Researcher: The target is an archaeal DUF2551 domain-containing protein, with this sequence: MKSQRSEIQGRMMNFLDLDSDGLRRVVLESMVQSQEFTVLSLHEEVSKEVNVSRKVVASMTGYIGSRLGILHMNKKSYRTPRTYALKDEYADIARAVLASL

The starting binder is: MAEGAGSPSGRDALLRAIRYILIFMRAEEGDPEDEPEEEEAYFRFHAEINNLSPEQVRRLRRFLEERIENGSPDERATYRIFLDSLRLLQ

Co-folded model of the target and the binder:
Amino acid sequence: MKSQRSEIQGRMMNFLDLDSDGLRRVVLESMVQSQEFTVLSLHEEVSKEVNVSRKVVASMTGYIGSRLGILHMNKKSYRTPRTYALKDEYADIARAVLASL
Amino acid sequence: MAEGAGSPSGRDALLRAIRYILIFMRAEEGDPEDEPEEEEAYFRFHAEINNLSPEQVRRLRRFLEERIENGSPDERATYRIFLDSLRLLQ
Repeated sequence: MKSQRSEIQGRMMNFLDLDSDGLRRVVLESMVQSQEFTVLSLHEEVSKEVNVSRKVVASMTGYIGSRLGILHMNKKSYRTPRTYALKDEYADIARAVLASL
Repeated sequence: MAEGAGSPSGRDALLRAIRYILIFMRAEEGDPEDEPEEEEAYFRFHAEINNLSPEQVRRLRRFLEERIENGSPDERATYRIFLDSLRLLQ
């Protein structure tokens, strides 16, 4: 249990280590602050701080979901946008990692 | 029909990964036909790269590096995220 939390923390730290322009930090902060989001709503929040296209936010969201494994994903139908939320068991880790920056 | 020598499913995975990148990049914002396809292409890309051999990862990296070098600023940012996904496979 503790080693899995340590691994998730490590993945988040490594993700943020690649952040050269603050985009990754802002994206993760926005995910933490939202109970549930879509790529569209996330892009709206991120755009308050960083000038970035929706397509960049879409690819970043997919990266975080597929490579970090910290998101719940729900798809009601093919034509409905996928919804995302940070997994409850990792939200406190995300807050702690972001606070340490 | 013969696939590539030594790794038939692996060669197909490389071609599919490239195809999903191109589908994602070509999708037009606001288009009801494209947006679901863009979303699915992204997740399918991540599934496919788990099937690549080290040589195929290098080939995909070179493809992405060429696209980054030749792309507009917006395209480069997106291609770079695809390239970063490959970093976790090495």

Modeller: All structures and outcomes here are computed predictions, not experimental measurements.

Researcher: The first design substitutes I to L at position 81, in binder helix 4, where isoleucine lies against the target's S59, M60 and Y63. Where does it stand in predicted binding?

Modeller: Far behind the starting binder. Leucine keeps S59 and M60 but loses Y63. It is similarly hydrophobic but branches further from the backbone, so shape probably matters here.

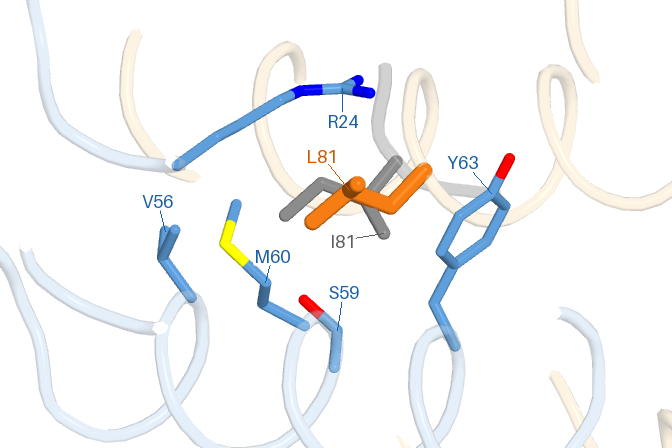
I to L at position 81 near target S59, M60 and Y63, with the old side chain gray, the new one orange and target residues blue. The close-ups each come from a single predicted structure, whose polar contacts are dashed; a bond that most other predictions lack is treated as absent in the text.

Researcher: Loop residue A27 makes a backbone hydrogen bond to target K55. After A to T at position 27, does the binder bind more or less avidly?

Modeller: Much less avidly, the prediction says. Threonine adds a hydrogen bond to K55, but binder E40 loses its salt bridge to target R82, and binder F43 leaves target G62. Branching next to the backbone may disturb the loop.

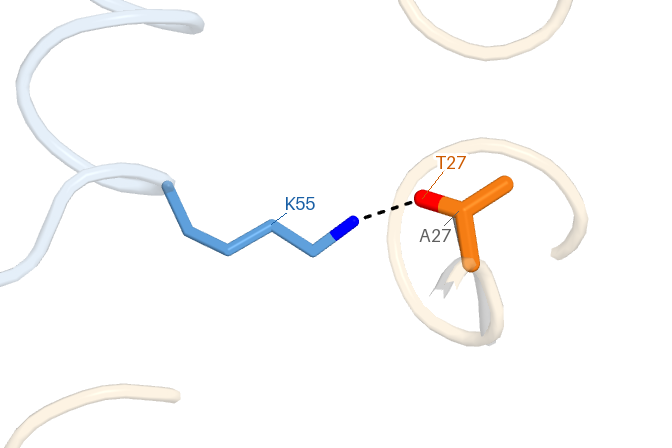
A to T at position 27, beside target K55.

Researcher: How would you categorise A to E at position 27, E to D at 29 and T to W at 78 together? A27 bonds to target K55, its loop neighbour E29 pairs with target R54, and T78 in helix 4 grazes target K55, V56 and S59.

Modeller: Strongly affinity-reducing, as modelled. No reliable binding arrangement emerges. Tryptophan might crowd the interface, but the substitutions cannot be judged separately.

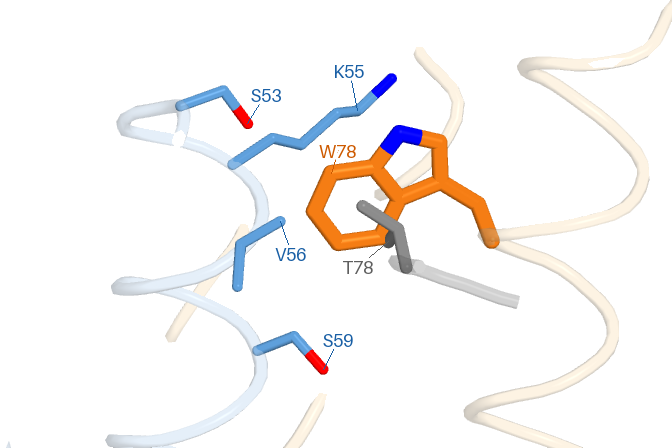
T to W at position 78, near target S53, K55, V56 and S59.

Researcher: L88, in helix 4, rests against target Y63 and R67. Where does L to F at position 88 stand?

Modeller: Ahead in predicted binding, so it becomes the incumbent. Phenylalanine keeps both neighbours and also reaches target R11 and L68. The broad ring probably covers this patch more fully, and aromatic faces suit both tyrosine and arginine.

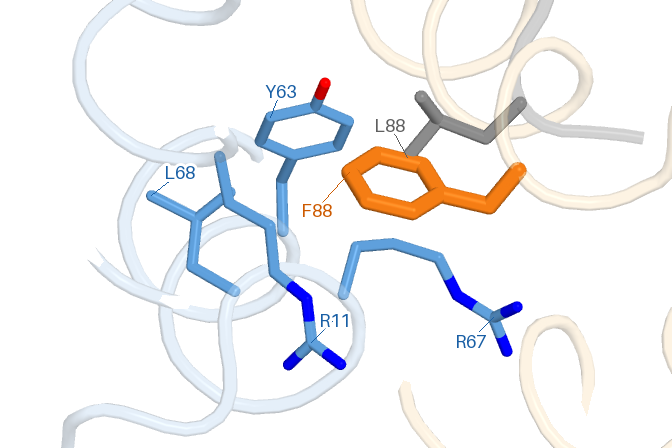
L to F at position 88, among target R11, Y63, R67 and L68.

Researcher: Next come P to A at position 36, Y to D at 42 and D to E at 84. In helix 2, P36 touches target Y78 and R79, while Y42 contacts target G62 and S59, bonding to the latter's backbone. D84, in helix 4, touches target L18 and Y63 and forms a salt bridge with R24. More or less avid?

Modeller: More avid, by prediction, and this new incumbent carries all three forward along with F88. A36 keeps Y78, D42 makes only faint contact, and binder E29 loses its salt bridge to target R54. E84 leaves L18 but keeps the R24 bridge and gains a hydrogen bond to Y63. Its longer reach may help, though no substitution can take the credit alone.

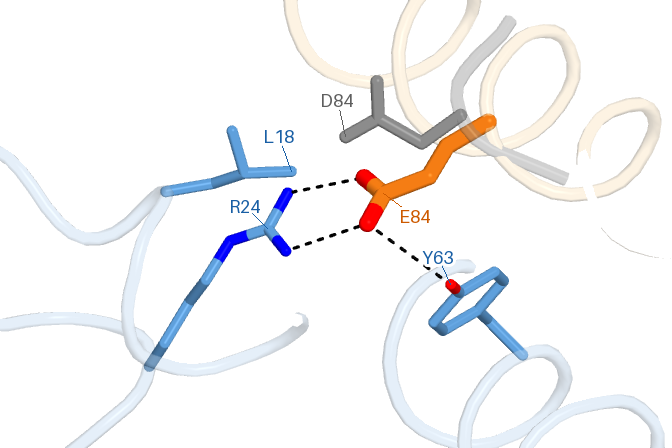
D to E at position 84, near target L18, R24 and Y63.

Researcher: Categorise E to D at position 29, A to V at 77 and E to L at 84. E29 rests on target R54, A77 in helix 4 skims target V56, and E84 bonds to target R24 and Y63.

Modeller: Predicted to be affinity-reducing. D29 gains a salt bridge to R54 and V77 settles against V56. Leucine still touches R24 and Y63 but can make neither polar bond, a plausible cost, although the combination leaves the cause open.

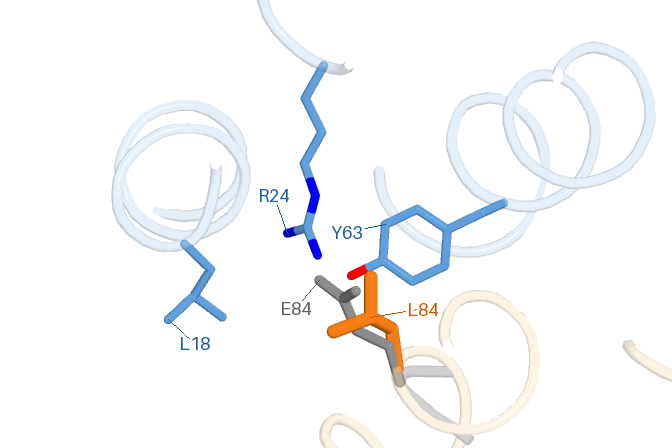
E to L at position 84, near target L18, R24 and Y63.

Researcher: Where does E to P at position 84 stand, replacing that same partner of target R24 and Y63?

Modeller: Far behind the incumbent in predicted binding, with no dependable placement on the target. Proline lacks both the negative charge and a backbone amide hydrogen, so it probably forfeits those bonds and distorts helix 4.

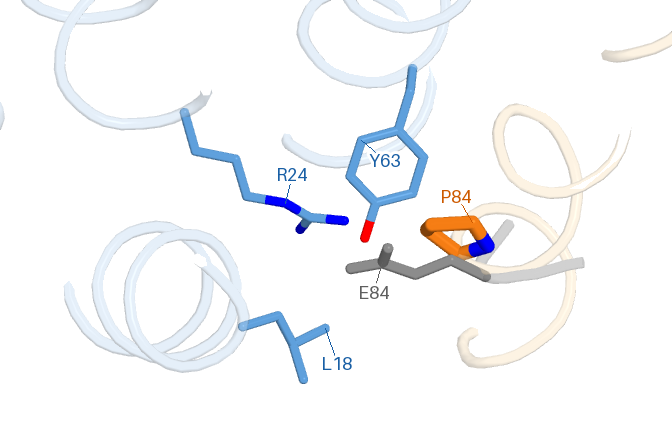
E to P at position 84, overlaid on the incumbent's pose near target L18, R24 and Y63.

Researcher: And after E to R at position 84, again replacing the acid paired with target R24, is binding more or less avid?

Modeller: Far less avid, computationally. Arginine touches target L18 and Y63 but brings positive charge close to R24, and binder H46 loses a hydrogen bond to target R67. Repulsion replacing attraction is the likely explanation.

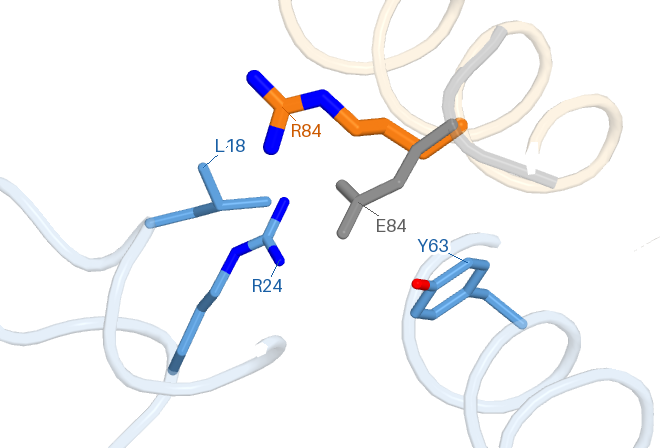
E to R at position 84, near target L18, R24 and Y63.

Researcher: Categorise E to N at position 38, E to R at 84 and F to V at 88. E38, in helix 2, forms salt bridges with target R54 and K55. E84 bonds to target R24 and Y63, and F88 meets target R11, Y63 and R67.

Modeller: Strongly affinity-reducing in the prediction, which finds no convincing complex. Asparagine removes a charge and valine shrinks the contact surface, but R84 is already very damaging alone, so their costs are unknown.

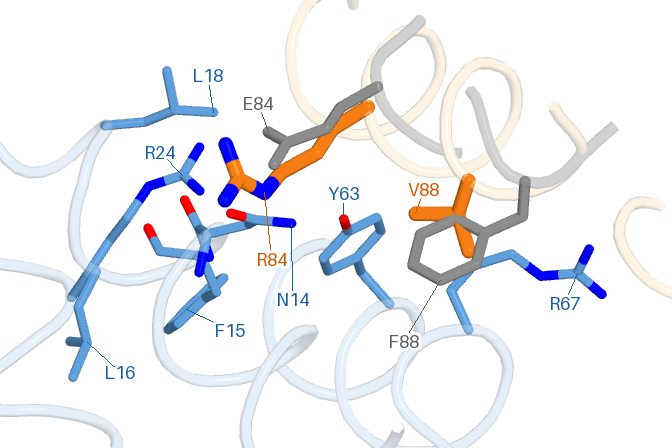
F to V at position 88 and E to R at 84, overlaid on the incumbent's pose near target L18, R24, Y63 and R67.

Researcher: Within helix 2, take E to Y at position 33, E to D at 37 and N to Y at 50. E33 pairs with target R79, E37 brushes target Y78, and N50 hydrogen-bonds to target R67. Where does this design stand?

Modeller: Behind the incumbent, as modelled. Y33 trades the salt bridge for a hydrogen bond and packing with R79, and D37 bonds to Y78. Y50 still bonds to R67, but binder H46 loses its hydrogen bonds to that arginine and binder I49 loses contact with it. Those losses may outweigh the gains.

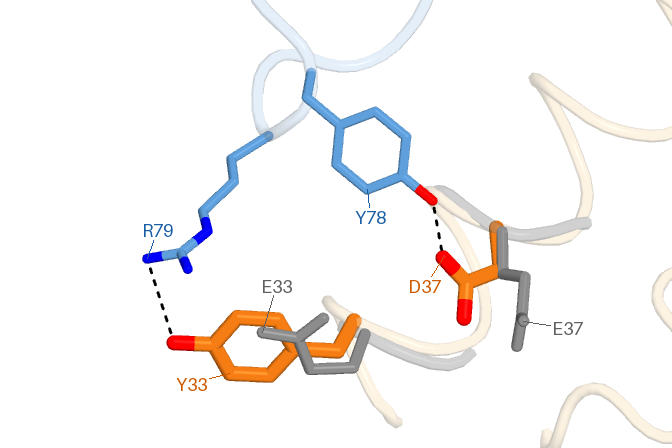
E to Y at position 33 and E to D at 37, beside target Y78 and R79.

Researcher: What about E to G at position 29, R to K at 67 and D to E at 74? E29 touches target R54, the binder's own R67 in helix 3 has no lasting target contact, and D74 in helix 4 skims target S53 and V56. More or less avid?

Modeller: Apparently neither; predicted binding looks unchanged, so the incumbent stays. G29 only grazes R54, binder K67 remains uninvolved, and E74 hydrogen-bonds to S53. Binder E35 and E39 lose salt bridges to target R54 and K75, so gains and losses may cancel.

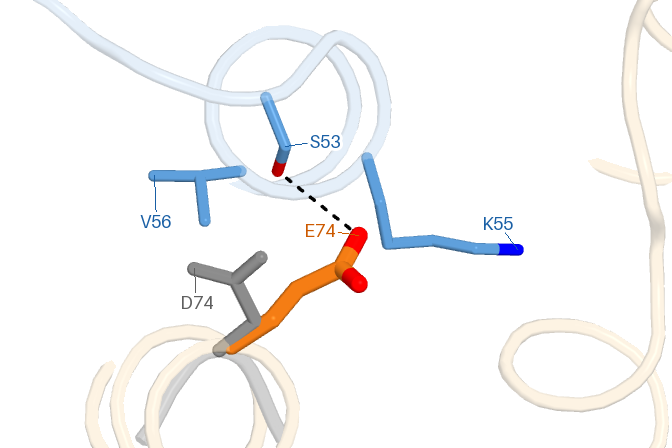
D to E at position 74, near target S53, K55 and V56.

Researcher: Categorise E to A at position 29, T to V at 78 and S to A at 85. E29 touches target R54, T78 grazes target K55, V56 and S59, and S85 in helix 4 lies against target Y63 and R67.

Modeller: Affinity-neutral, by prediction. A29 largely lets go of R54, V78 sits closer against K55 and V56, and A85 keeps serine's contacts. Neither the acid nor the hydroxyls seem essential in this combination.

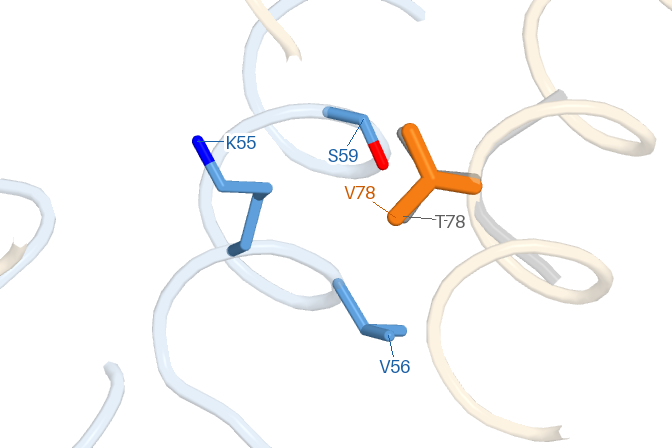
T to V at position 78, near target K55, V56 and S59.

Researcher: Where does T to Q at position 78 stand, given threonine's light contact with target K55, V56 and S59?

Modeller: Behind the incumbent in predicted binding. Glutamine meets K55 and V56, as valine does, but binder E33 loses its salt bridge to target R79. The local contacts don't explain the difference, though a compact side chain may fit more easily.

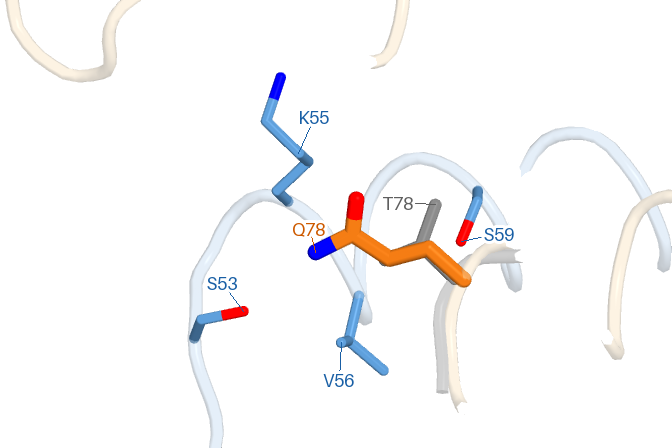
T to Q at position 78, near target S53, K55, V56 and S59.

Researcher: I81 contacts target S59, M60 and Y63. After I to F at position 81, is binding more or less avid?

Modeller: About equally avid, the prediction suggests. Phenylalanine keeps those neighbours and reaches target R24, while binder E84 loses its hydrogen bond to Y63 and binder S85 loses contact with that ring. Unlike leucine, it still touches Y63, which may be why it is tolerated.

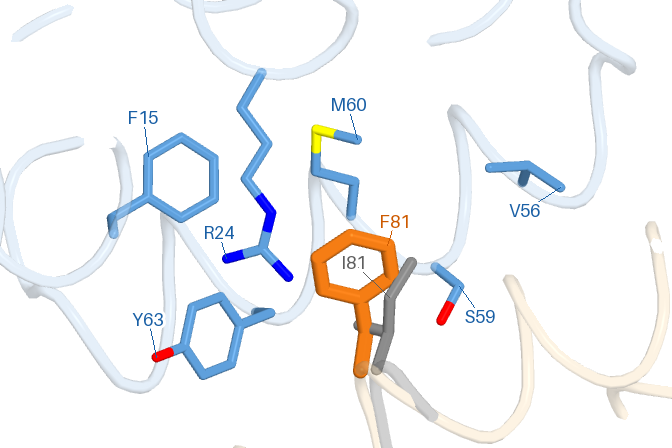
I to F at position 81, near target R24, S59, M60 and Y63.

Researcher: A36 rests against target Y78. How would you categorise A to E at position 36?

Modeller: Affinity-neutral, as computed. Glutamate keeps Y78 and forms a salt bridge with target K75, but binder E39 loses its own bridge to K75 and its packing against target P81 and R82. One acid seems simply to replace another.

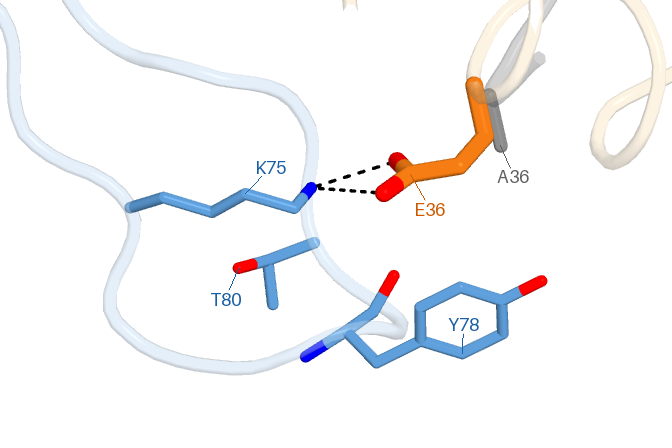
A to E at position 36, near target K75, Y78 and T80.

Researcher: F43, in helix 2, now only brushes target R82. Where does F to Y at position 43 stand?

Modeller: Level with the incumbent in predicted binding. Tyrosine's contact with R82 is just as faint, and its hydroxyl apparently finds no target partner.

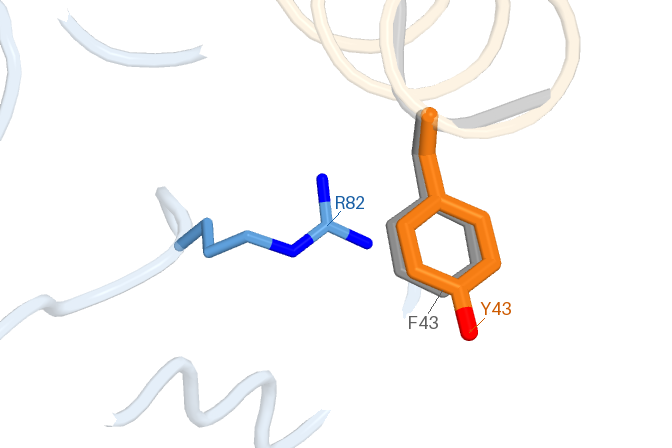
F to Y at position 43, beside target R82.

Researcher: After A to M at position 27, where the backbone bonds to target K55, is binding more or less avid?

Modeller: Neither, by prediction. The backbone bond survives, although binder A36 leaves target Y78 and binder E39 loses its bridge to target K75. Unbranched methionine is tolerated, suggesting that threonine's difficulty lies in its branching or hydroxyl rather than its size.

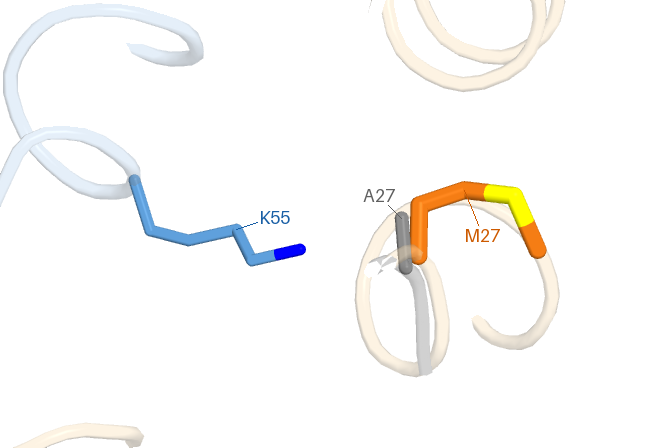
A to M at position 27, beside target K55.

Researcher: Which design is best overall?

Modeller: The one with L to F at position 88, P to A at 36, Y to D at 42 and D to E at 84. Its interface is confidently modelled, and its predicted binding is far better than the starting binder's: MAEGAGSPSGRDALLRAIRYILIFMRAEEGDPEDEAEEEEADFRFHAEINNLSPEQVRRLRRFLEERIENGSPDERATYRIFLESLRFLQ

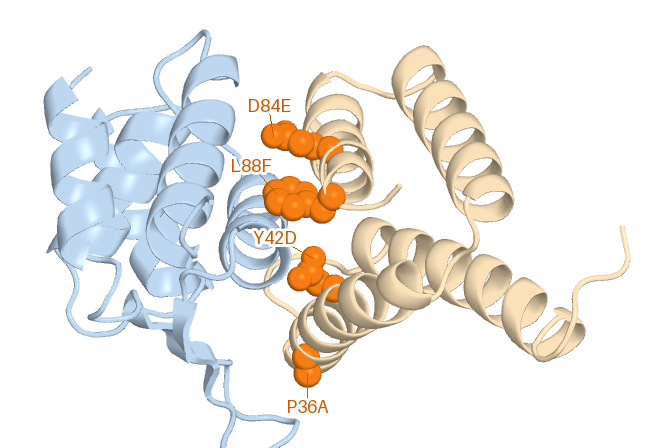
The final complex, with the target pale blue, the binder pale orange and side chains that differ from the start as orange spheres.

Researcher: What does this target want from a binder?

Modeller: The predictions favor close packing around target Y63 and acids facing its positive charges. In binder helix 4, that means isoleucine or phenylalanine at 81, a small residue at 85, phenylalanine at 88, and glutamate at 84 to join target R24 and Y63.

In helix 2, acids at 33, 35, 38, 39 and 40 meet target R54, K55, K75, R79 and R82, while H46, I49 and N50 hold target R67. Binder F24 lies against target K55, A58 and S59, and the backbones of 24 and 27 bond to K55. Most of these are modelled contacts not tested individually.

The predictions argue against leucine at 81, threonine at 27, glutamine at 78, and arginine or proline at 84. They also caution against judging a substitution by its new contacts alone, since these often come with losses elsewhere.